Reading an antibody interface with a DinB-like protein

The starting design is an antibody Fv that sits across a largely helical face of its target, a DinB-like domain-containing protein from Bacteroidota. Every structure and binding outcome here is computed, not measured. Residues are numbered sequentially along each chain, rather than by an antibody scheme.

Target: MNKNEIITNLNTEHSAFWDTAIHLPNVNLSINGKWSVTQNVEHINIALSRVNNYLALPKSTIKSNFGLSERASTSNETVIKMFKNALKNGAKAMGLFIPELDLNANIDVLVNQGKGLLEELISNLQNWSEEEFEIYNCPHPVLGKFTVREILYFTIYHVQHHNETIKKMM

Starting design: VH: QVQLVQSGAEVKKPGSSVKVSCKTSGGNIDRVYINWVRQAPGQGPEWMGRVYLSHGFKNYAQKFQGRITITADKSTSTAYMELSSLTSEDTAIYYCARVDHVNSAHAFQYWGQGTLVTVSS VL: QSVLTQPPSASGTPGQRVTISCSGSSSKSGGQLINWYQHLPGTAPKLLMSSDNTRASGVPARFSGSKSGTSASLAISGLRSEDEADYYCASFDLSSLTSVFGGGTKLTVL

Co-folded model of the target and the binder:
């Protein structure tokens, strides 16, 4: 996918997730250690914020801290397969990506935060060329080193995955 | 010019909570984080958390998870930090600081005047 | 989460050059850019340097910053009695989305 296609899919898939989330009942309910609806939304917000803080870094800083890619980006389908395989092998969110359970969380507030974070992400992409998507490494905490293009493919699928997760709570 | 004005000093008993306000003005306030930093006597600054003023997304330092709540009210350009289950170790000056969201260094150029919170029995 | 280590104290005489170090310890994806603050008791910390070596507005040219590998340095040339203060390095840790301060260096002007 090129930059415009990536932006379109980011908007479409996050909008679908938020629409699902605001229409579910009992959004703060956590059963058998599984995340609540509001925890899933907060988790996506944390993921978007990390991508934003990465994209705002100077390219020279990215090079010195994370290096340059030694390969071309893989396909969107391959990134999806990598994530699905990690989940089958028991990969779980760790550290900052684990959302707090808050029995008083407001789903509309969390969705509005997500909308703002996605707007920020799309704005940050204005400073990134198609070529730069291939050049720079962005580390993924579970999946290892990705190119920036591959992180964006992951970001699109990640919200789809959590949308399917919360749909099971219907 | 950018300003941050904090609420006044507070004296609290152990086990209670404190809520400090930080009102900001000047410059472009649409895309800023308000950070909270405290400094206890004889100790260095300690970052507590931040909130995005316009939509309220927040991050907390792990040490304060479960005791801290940071909120934002865009309509009054005010951030709030609430710390619960206070002990004498929470006696400190609490500062807010403002950073533009695109500041890649996250450098705290603009600070509030500080709010002294004293926790004593 | 990143840890920033500073010497607890430094000293110099007026006119000397003093260097204060700041080293990262553990996270390969942690603190990328180092900021420096001057702190006087009863006041908010003052930003001196951002992004390793960029002086903040209004800071004298005798303050400078540098970074090599995991180690950053603040240098103060032409030391003055008013430079007696606590100095803190800080960074943002992308892996945790948190800011962190070093333990600080108390500078004494003899």
């Amino acid at each position: 996918m090129n930059k415009n296609e990536i932006i379109t899919n980011l908007n479409t898939e996050h909008s679908a997730f938020w629409d699902t989330a605001i229409h579910l009942p009992n959004v703060n309910l956590s059963i058998n250690g599984k995340w609540s609806v509001t925890q899933n939304v907060e988790h996506i917000n944390i993921a978007l914020s990390r991508v934003n803080n990465y994209l705002a870094l100077p390219k020279s800083t990215i090079k010195s801290n994370f290096g340059l890619s030694e390969r071309a980006s893989t396909s969107n389908e391959t990134v999806i397969k990598m994530f699905k395989n990690a989940l089958k092998n028991g990969a779980k969110a760790m550290g900052l990506f684990i959302p707090e359970l808050d029995l008083n969380a407001n789903i509309d507030v969390l969705v509005n935060q997500g909308k703002g974070l996605l707007e920020e992400l799309i704005s940050n992409l204005q400073n990134w060329s198609e070529e730069e998507f291939e050049i720079y490494n962005c580390p993924h905490p579970v999946l290892g080193k990705f190119t920036v293009r591959e992180i964006l493919y992951f970001t699109i699928y990640h919200v789809q995955h959590h949308n399917e997760t919360i749909k099971k709570m219907m | 010019q950018v300003q941050l004005v904090q609420s006044g000093a507070e004296v609290k008993k152990p086990g209670s909570s404190v809520k400090v306000s930080c009102k900001t003005s000047g410059g472009n306030i649409d895309r800023v984080y308000i950070n909270w930093v405290r400094q206890a006597p004889g100790q260095g600054p300690e970052w507590m958390g931040r909130v995005y003023l316009s939509h309220g997304f927040k991050n907390y330092a792990q040490k304060f998870q479960g005791r801290i709540t940071i909120t934002a009210d865009k309509s009054t350009s005010t951030a709030y930090m609430e710390l619960s289950s206070l002990t004498s170790e929470d006696t400190a000056i609490y500062y807010c600081a403002r950073v533009d969201h695109v500041n890649s260094a996250h450098a705290f150029q603009y600070w509030g005047q500080g709010t002294l919170v004293t926790v004593s029995s | 989460q990143s840890v920033l280590t500073q010497p607890p104290s430094a000293s110099g005489t007026p006119g000397q050059r003093v260097t204060i170090s700041c080293s990262g310890s553990s996270s390969k994806s942690g603190g990328q850019l180092i900021n420096w603050y001057q702190h006087l008791p009863g006041t908010a910390p003052k930003l001196l340097m951002s992004s390793d070596n960029t002086r903040a507005s209004g800071v004298p040219a005798r303050f400078s910053g540098s970074k090599s590998g995991t180690s950053a340095s603040l240098a103060i040339s032409g030391l003055r009695s008013e430079d007696e203060a606590d100095y803190y390095c800080a960074s943002f840790d992308l892996s945790s989305l948190t800011s962190v301060f070093g333990g600080g260096t108390k500078l004494t002007v003899l």

In CDR-H2, heavy-chain Phe57 lies against target Asn45, Ile46, Ser49, Gln113 and Leu117, and the backbone of heavy-chain Gly56 hydrogen-bonds to target Gln113. In CDR-L3, light-chain Leu94 meets target Arg50, Asn53, Tyr54 and Phe66, with light-chain Phe92 and Leu97 also touching that asparagine. From CDR-H3, heavy-chain His106 hydrogen-bonds to it.

The first mutant, heavy-chain Gly56Leu/Phe57Tyr, seems to hurt predicted binding badly. No reliable pose emerges to replace the glycine's hydrogen bond and the phenylalanine's broad contact. Leucine may crowd the loop, or the tyrosine hydroxyl may suit the partly hydrophobic patch poorly; the pair cannot tell us which.

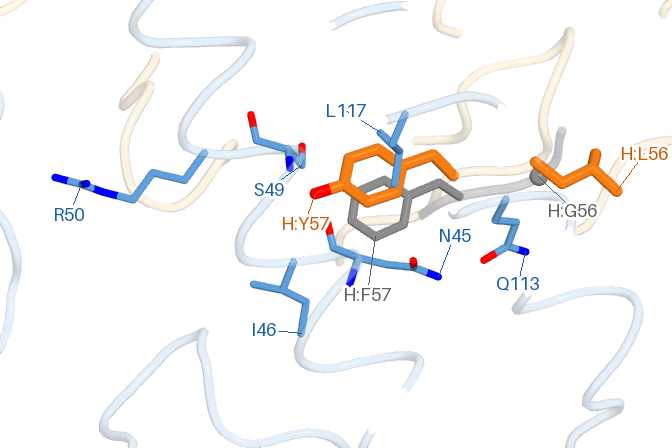
Heavy-chain Gly56Leu/Phe57Tyr laid onto the earlier pose near target Ile46, Gln113 and Leu117, with old side chains gray, new ones orange and target residues blue. The close-ups each come from a single predicted structure, whose polar contacts are dashed; the text follows the consensus of the predictions, so the two can differ.

With light-chain Leu94Phe, predicted binding worsens sharply, and the pose is again uncertain. Leucine sits among target Arg50, Asn53, Tyr54 and Phe66, where a rigid ring probably needs more room than is available.

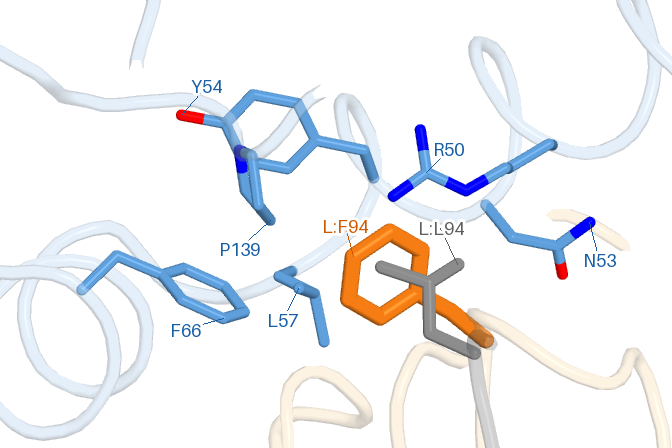
Light-chain Leu94Phe with target Arg50, Asn53, Tyr54 and Phe66.

For heavy-chain Ser104Gly with light-chain Phe92Tyr, the prediction is worse binding. Serine rested on target Leu57, which glycine only grazes. Tyrosine adds a hydrogen bond to target Asn53, but light-chain Leu94 loses target Arg50 and Tyr54. The new bond may not repay the lost packing.

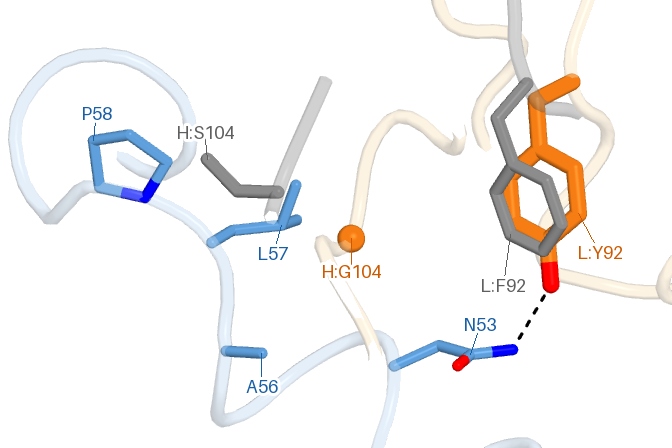
Heavy-chain Ser104Gly and light-chain Phe92Tyr with target Asn53, Ala56, Leu57 and Pro58.

Once light-chain Ser96Ile is introduced in CDR-L3, the modelled interaction strengthens, making this the best design so far. Both serine and isoleucine just brush target Leu96, and light-chain Leu97 loses target Ser49. A hydrophobic side chain plausibly suits a leucine neighbour, but the contacts do not explain the gain.

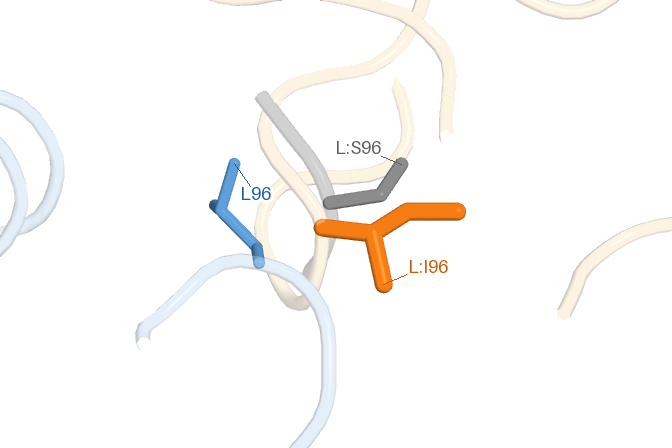
Light-chain Ser96Ile beside target Leu96.

Carrying heavy-chain Phe57Thr and light-chain Leu94Tyr, the binder is predicted to hold the target far more weakly than the best design so far. It has no dependable pose. Threonine is probably too small to cover the patch around target Ile46 and Leu117, while tyrosine again puts a ring beside target Tyr54. Either could be responsible.

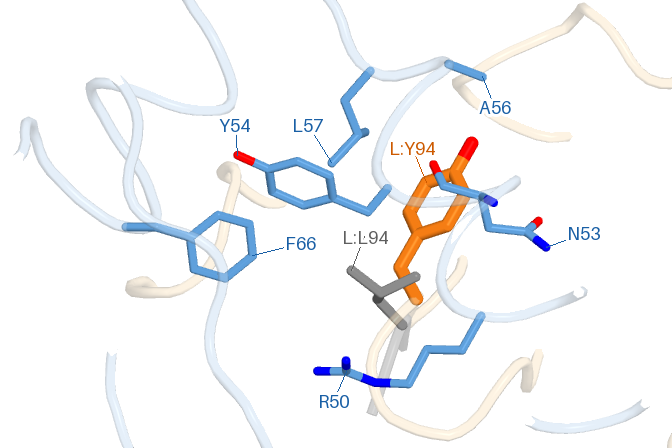
Light-chain Leu94Tyr laid onto the earlier pose near target Arg50, Asn53, Tyr54 and Phe66.

Heavy-chain Ser104Thr appears to hurt predicted binding. Threonine keeps serine's contact with target Leu57 and adds target Ala56 and Pro58, so the contacts do not account for the result. Touching more of the target need not mean fitting it better.

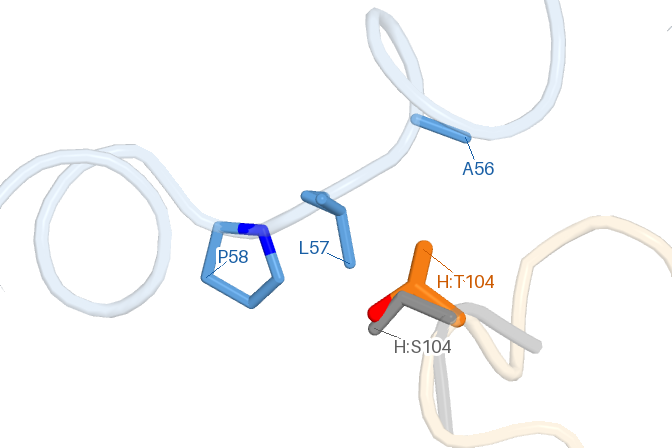
Heavy-chain Ser104Thr with target Ala56, Leu57 and Pro58.

With light-chain Ser29Tyr/Leu97Met, computed binding worsens. In CDR-L1, tyrosine reaches target Pro139 and Pro141, where serine only skimmed target Phe66. Methionine keeps target Arg50 and Leu96 but trades target Asn53 for Ser49, and heavy-chain Gln65 leaves target Glu100. Losing the central asparagine contact may matter, though neither mutation is isolated.

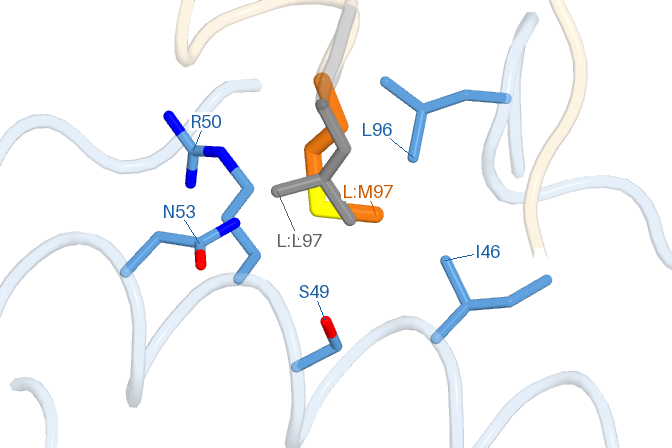
Light-chain Leu97Met with target Ser49, Arg50, Asn53 and Leu96.

The short version for heavy-chain Tyr33Phe with light-chain Phe92Asp is much worse predicted binding, with no trustworthy pose. The CDR-H1 tyrosine lightly touched target Ser49 and Leu117, and the phenylalanine leaned on target Asn53. Removing the hydroxyl could contribute, as could swapping a ring for a charge that is costly to bury.

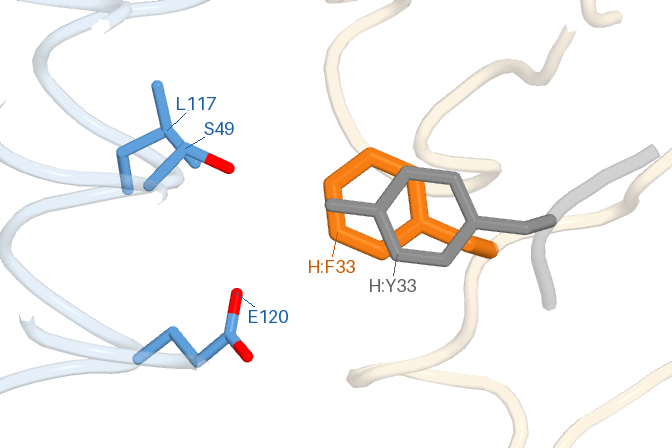
Heavy-chain Tyr33Phe with target Ser49, Leu117 and Glu120.

After heavy-chain His101Lys and light-chain Phe92Gln are introduced, the modelled interaction weakens. Histidine touched target Glu120 and phenylalanine target Asn53, but neither replacement holds a steady contact, and light-chain Leu94 slips off target Arg50 and Asn53. Placing lysine near glutamate does not guarantee a salt bridge.

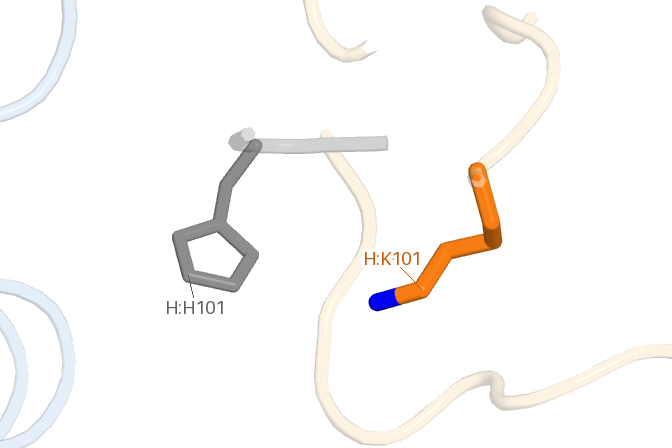
Heavy-chain His101Lys, with the old binder laid onto the new pose and no target residue near enough to draw.

Carrying heavy-chain Gly56Asn, the binder is expected to bind far more weakly than the best design so far. The backbone hydrogen bond to target Gln113 disappears and the pose is different. Together with the earlier leucine mutant, this suggests that the loop needs glycine's small size or backbone freedom.

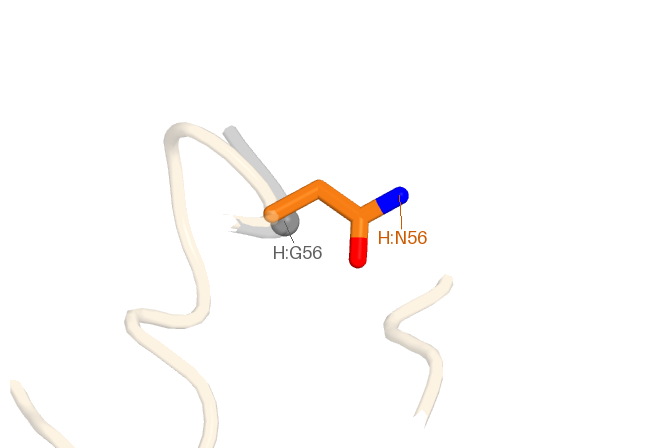
Heavy-chain Gly56Asn, with the old binder laid onto the new pose and no target residue within drawing range.

Heavy-chain Tyr52Trp seems to help predicted binding, and joins light-chain Ile96 in the best design so far. This CDR-H2 tyrosine had no lasting contact, whereas tryptophan lies against target Glu120, presumably because its larger ring spans the gap. Light-chain Leu33 gains target Pro58 and light-chain Ile96 settles against target Leu96, although heavy-chain His55 loses target Leu117.

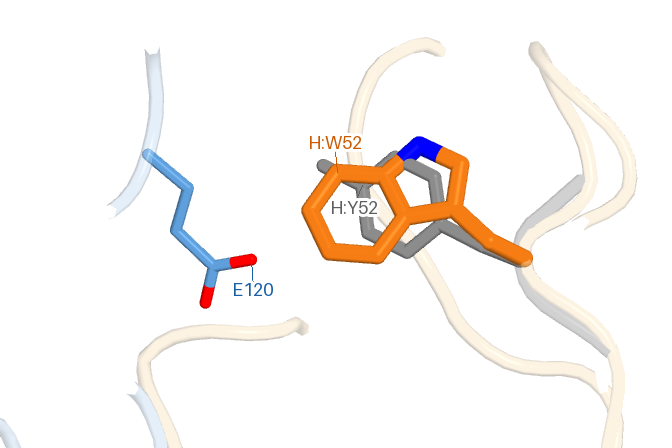
Heavy-chain Tyr52Trp beside target Glu120.

With heavy-chain Arg50Glu/Ser104Asn, predicted binding falls steeply. Arginine hydrogen-bonded to target Ser49, and serine touched target Ala56 and Leu57. In the different pose that results, glutamate pairs with target Lys81, outside the original site, and asparagine finds no stable partner. The charge reversal may favor this relocation, but it is not tested alone.

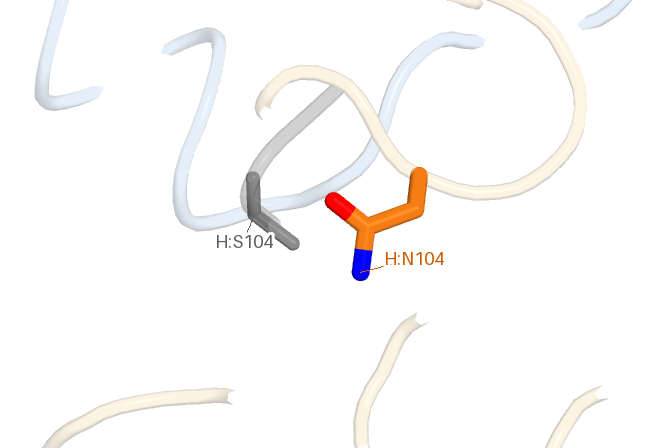
Heavy-chain Ser104Asn, with the old binder laid onto the new pose and no target residue near enough to draw.

For light-chain Ser95Phe, the forecast is worse binding. Serine grazed target Arg50, Leu96 and Phe97, while the ring presses against target Arg50, Pro139, His140 and Pro141. The pose shifts, heavy-chain His106 loses its bond to target Asn53, and heavy-chain His101 leaves target Glu120. The bulk may lever the binder away from more useful contacts.

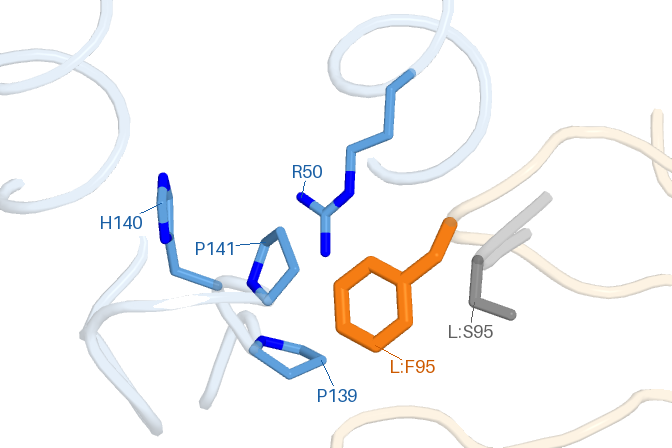
Light-chain Ser95Phe with target Arg50, Pro139, His140 and Pro141.

Once light-chain Gln32Asn/Leu97Gln is in place, the computed interaction weakens greatly. The shorter asparagine scarcely reaches target Asn65, which the original glutamine touched. The new glutamine hydrogen-bonds to target Asn53 but gives up leucine's contact with target Leu96. Heavy-chain Arg50 and His106 also lose their bonds to target Ser49 and Asn53, so the added amide may disturb an existing polar network.

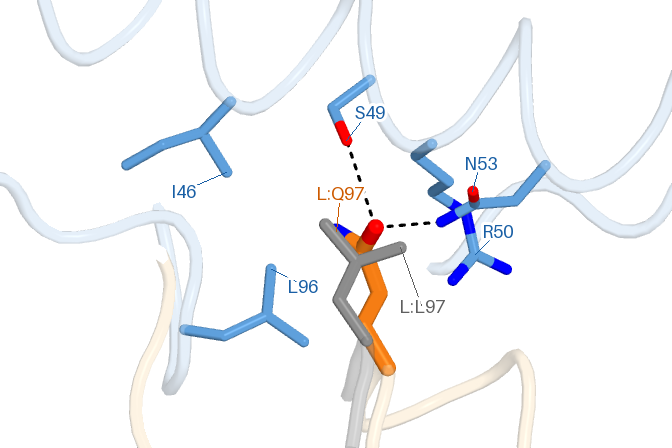
Light-chain Leu97Gln with target Arg50, Asn53 and Leu96.

Carrying heavy-chain His101Leu/His106Gly, the binder forms a far weaker predicted interaction than the best design so far. Leucine preserves the contact with target Glu120, but glycine cannot supply histidine's hydrogen bond to target Asn53. Light-chain Leu33 also loses target Pro58 and Thr61. The missing side chain at heavy-chain position 106 is a plausible cause, though unproven.

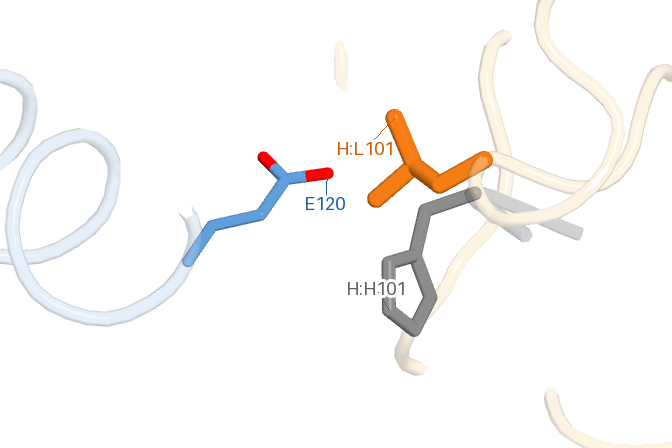
Heavy-chain His101Leu beside target Glu120.

Heavy-chain His101Leu with light-chain Leu33Ile seems to help predicted binding, and both are carried into the best design so far. The pose shifts, and position 101 moves from target Glu120 to target Asn53 and Ala56. The CDR-L1 isoleucine keeps target Thr61 and exchanges target Pro58 for Leu57. Heavy-chain Arg31 now forms a salt bridge with target Glu120 and a hydrogen bond to target Asn124. These gains may outweigh the loss of the earlier bonds from heavy-chain Arg50 and His106. Neither mutation earns sole credit, but the leucine evidently can be accommodated, which strengthens the suspicion about heavy-chain His106Gly.

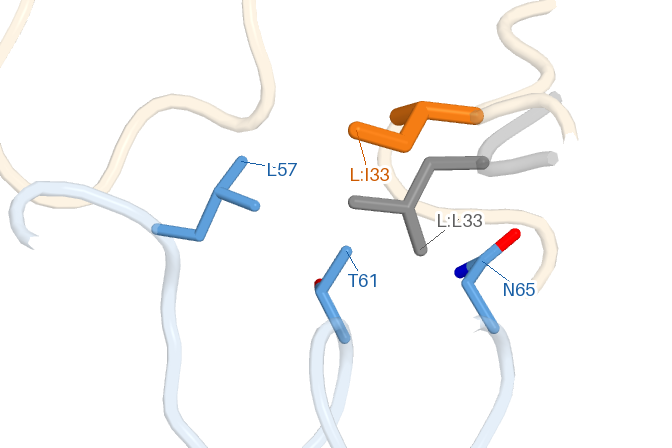
Light-chain Leu33Ile, with the old binder laid onto the new pose, near target Leu57, Thr61 and Asn65.

With light-chain Leu97Ile, modelled binding worsens. Leucine touched target Ser49, Arg50, Asn53 and Leu96, while isoleucine retains only the arginine. Heavy-chain Arg31 also loses its bond to target Asn124. The two side chains are isomers, so shape is the likely issue: isoleucine branches closer to the backbone.

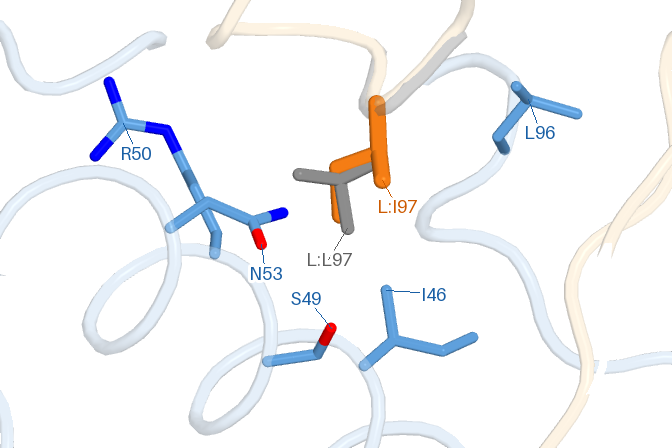
Light-chain Leu97Ile with target Ser49, Arg50, Asn53 and Leu96.

The best design overall combines heavy-chain Tyr52Trp/His101Leu with light-chain Leu33Ile/Ser96Ile. It has a confidently modelled interface and is predicted to bind far better than the start.

Final design: VH: QVQLVQSGAEVKKPGSSVKVSCKTSGGNIDRVYINWVRQAPGQGPEWMGRVWLSHGFKNYAQKFQGRITITADKSTSTAYMELSSLTSEDTAIYYCARVDLVNSAHAFQYWGQGTLVTVSS VL: QSVLTQPPSASGTPGQRVTISCSGSSSKSGGQIINWYQHLPGTAPKLLMSSDNTRASGVPARFSGSKSGTSASLAISGLRSEDEADYYCASFDLSILTSVFGGGTKLTVL

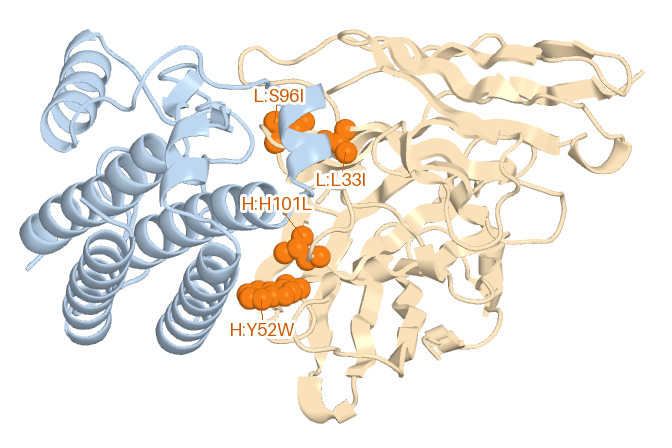
The final complex, with the target pale blue, the binder pale orange and side chains that differ from the start as orange spheres.

The predictions favor a binder that surrounds target Asn53 closely. Light-chain Leu94 and Leu97 provide well-shaped aliphatic packing, supported by light-chain Phe92 and heavy-chain Leu101. In the final model, heavy-chain Arg50 hydrogen-bonds to that asparagine and heavy-chain His106 to its backbone, while heavy-chain Tyr33 bonds to target Ser49. Toward target Gln113 and Leu117, the preference is for heavy-chain Gly56 and Phe57, although the latter is only ever changed alongside another residue. Target Glu120 suits a large ring at heavy-chain position 52 and a positive charge at heavy-chain position 31. Light-chain isoleucines at positions 33 and 96 meet target Leu57 and Leu96, respectively, and serine remains the preferred residue at heavy-chain position 104.

The predictions argue against rings at light-chain positions 94 and 95, side chains at heavy-chain position 56, and even conservative replacement of light-chain Leu97. More tentatively, they disfavor polar substitutes for light-chain Phe92, charge reversal at heavy-chain Arg50 and removal of the heavy-chain His106 side chain. They favor added contacts that leave the packing around target Asn53 intact.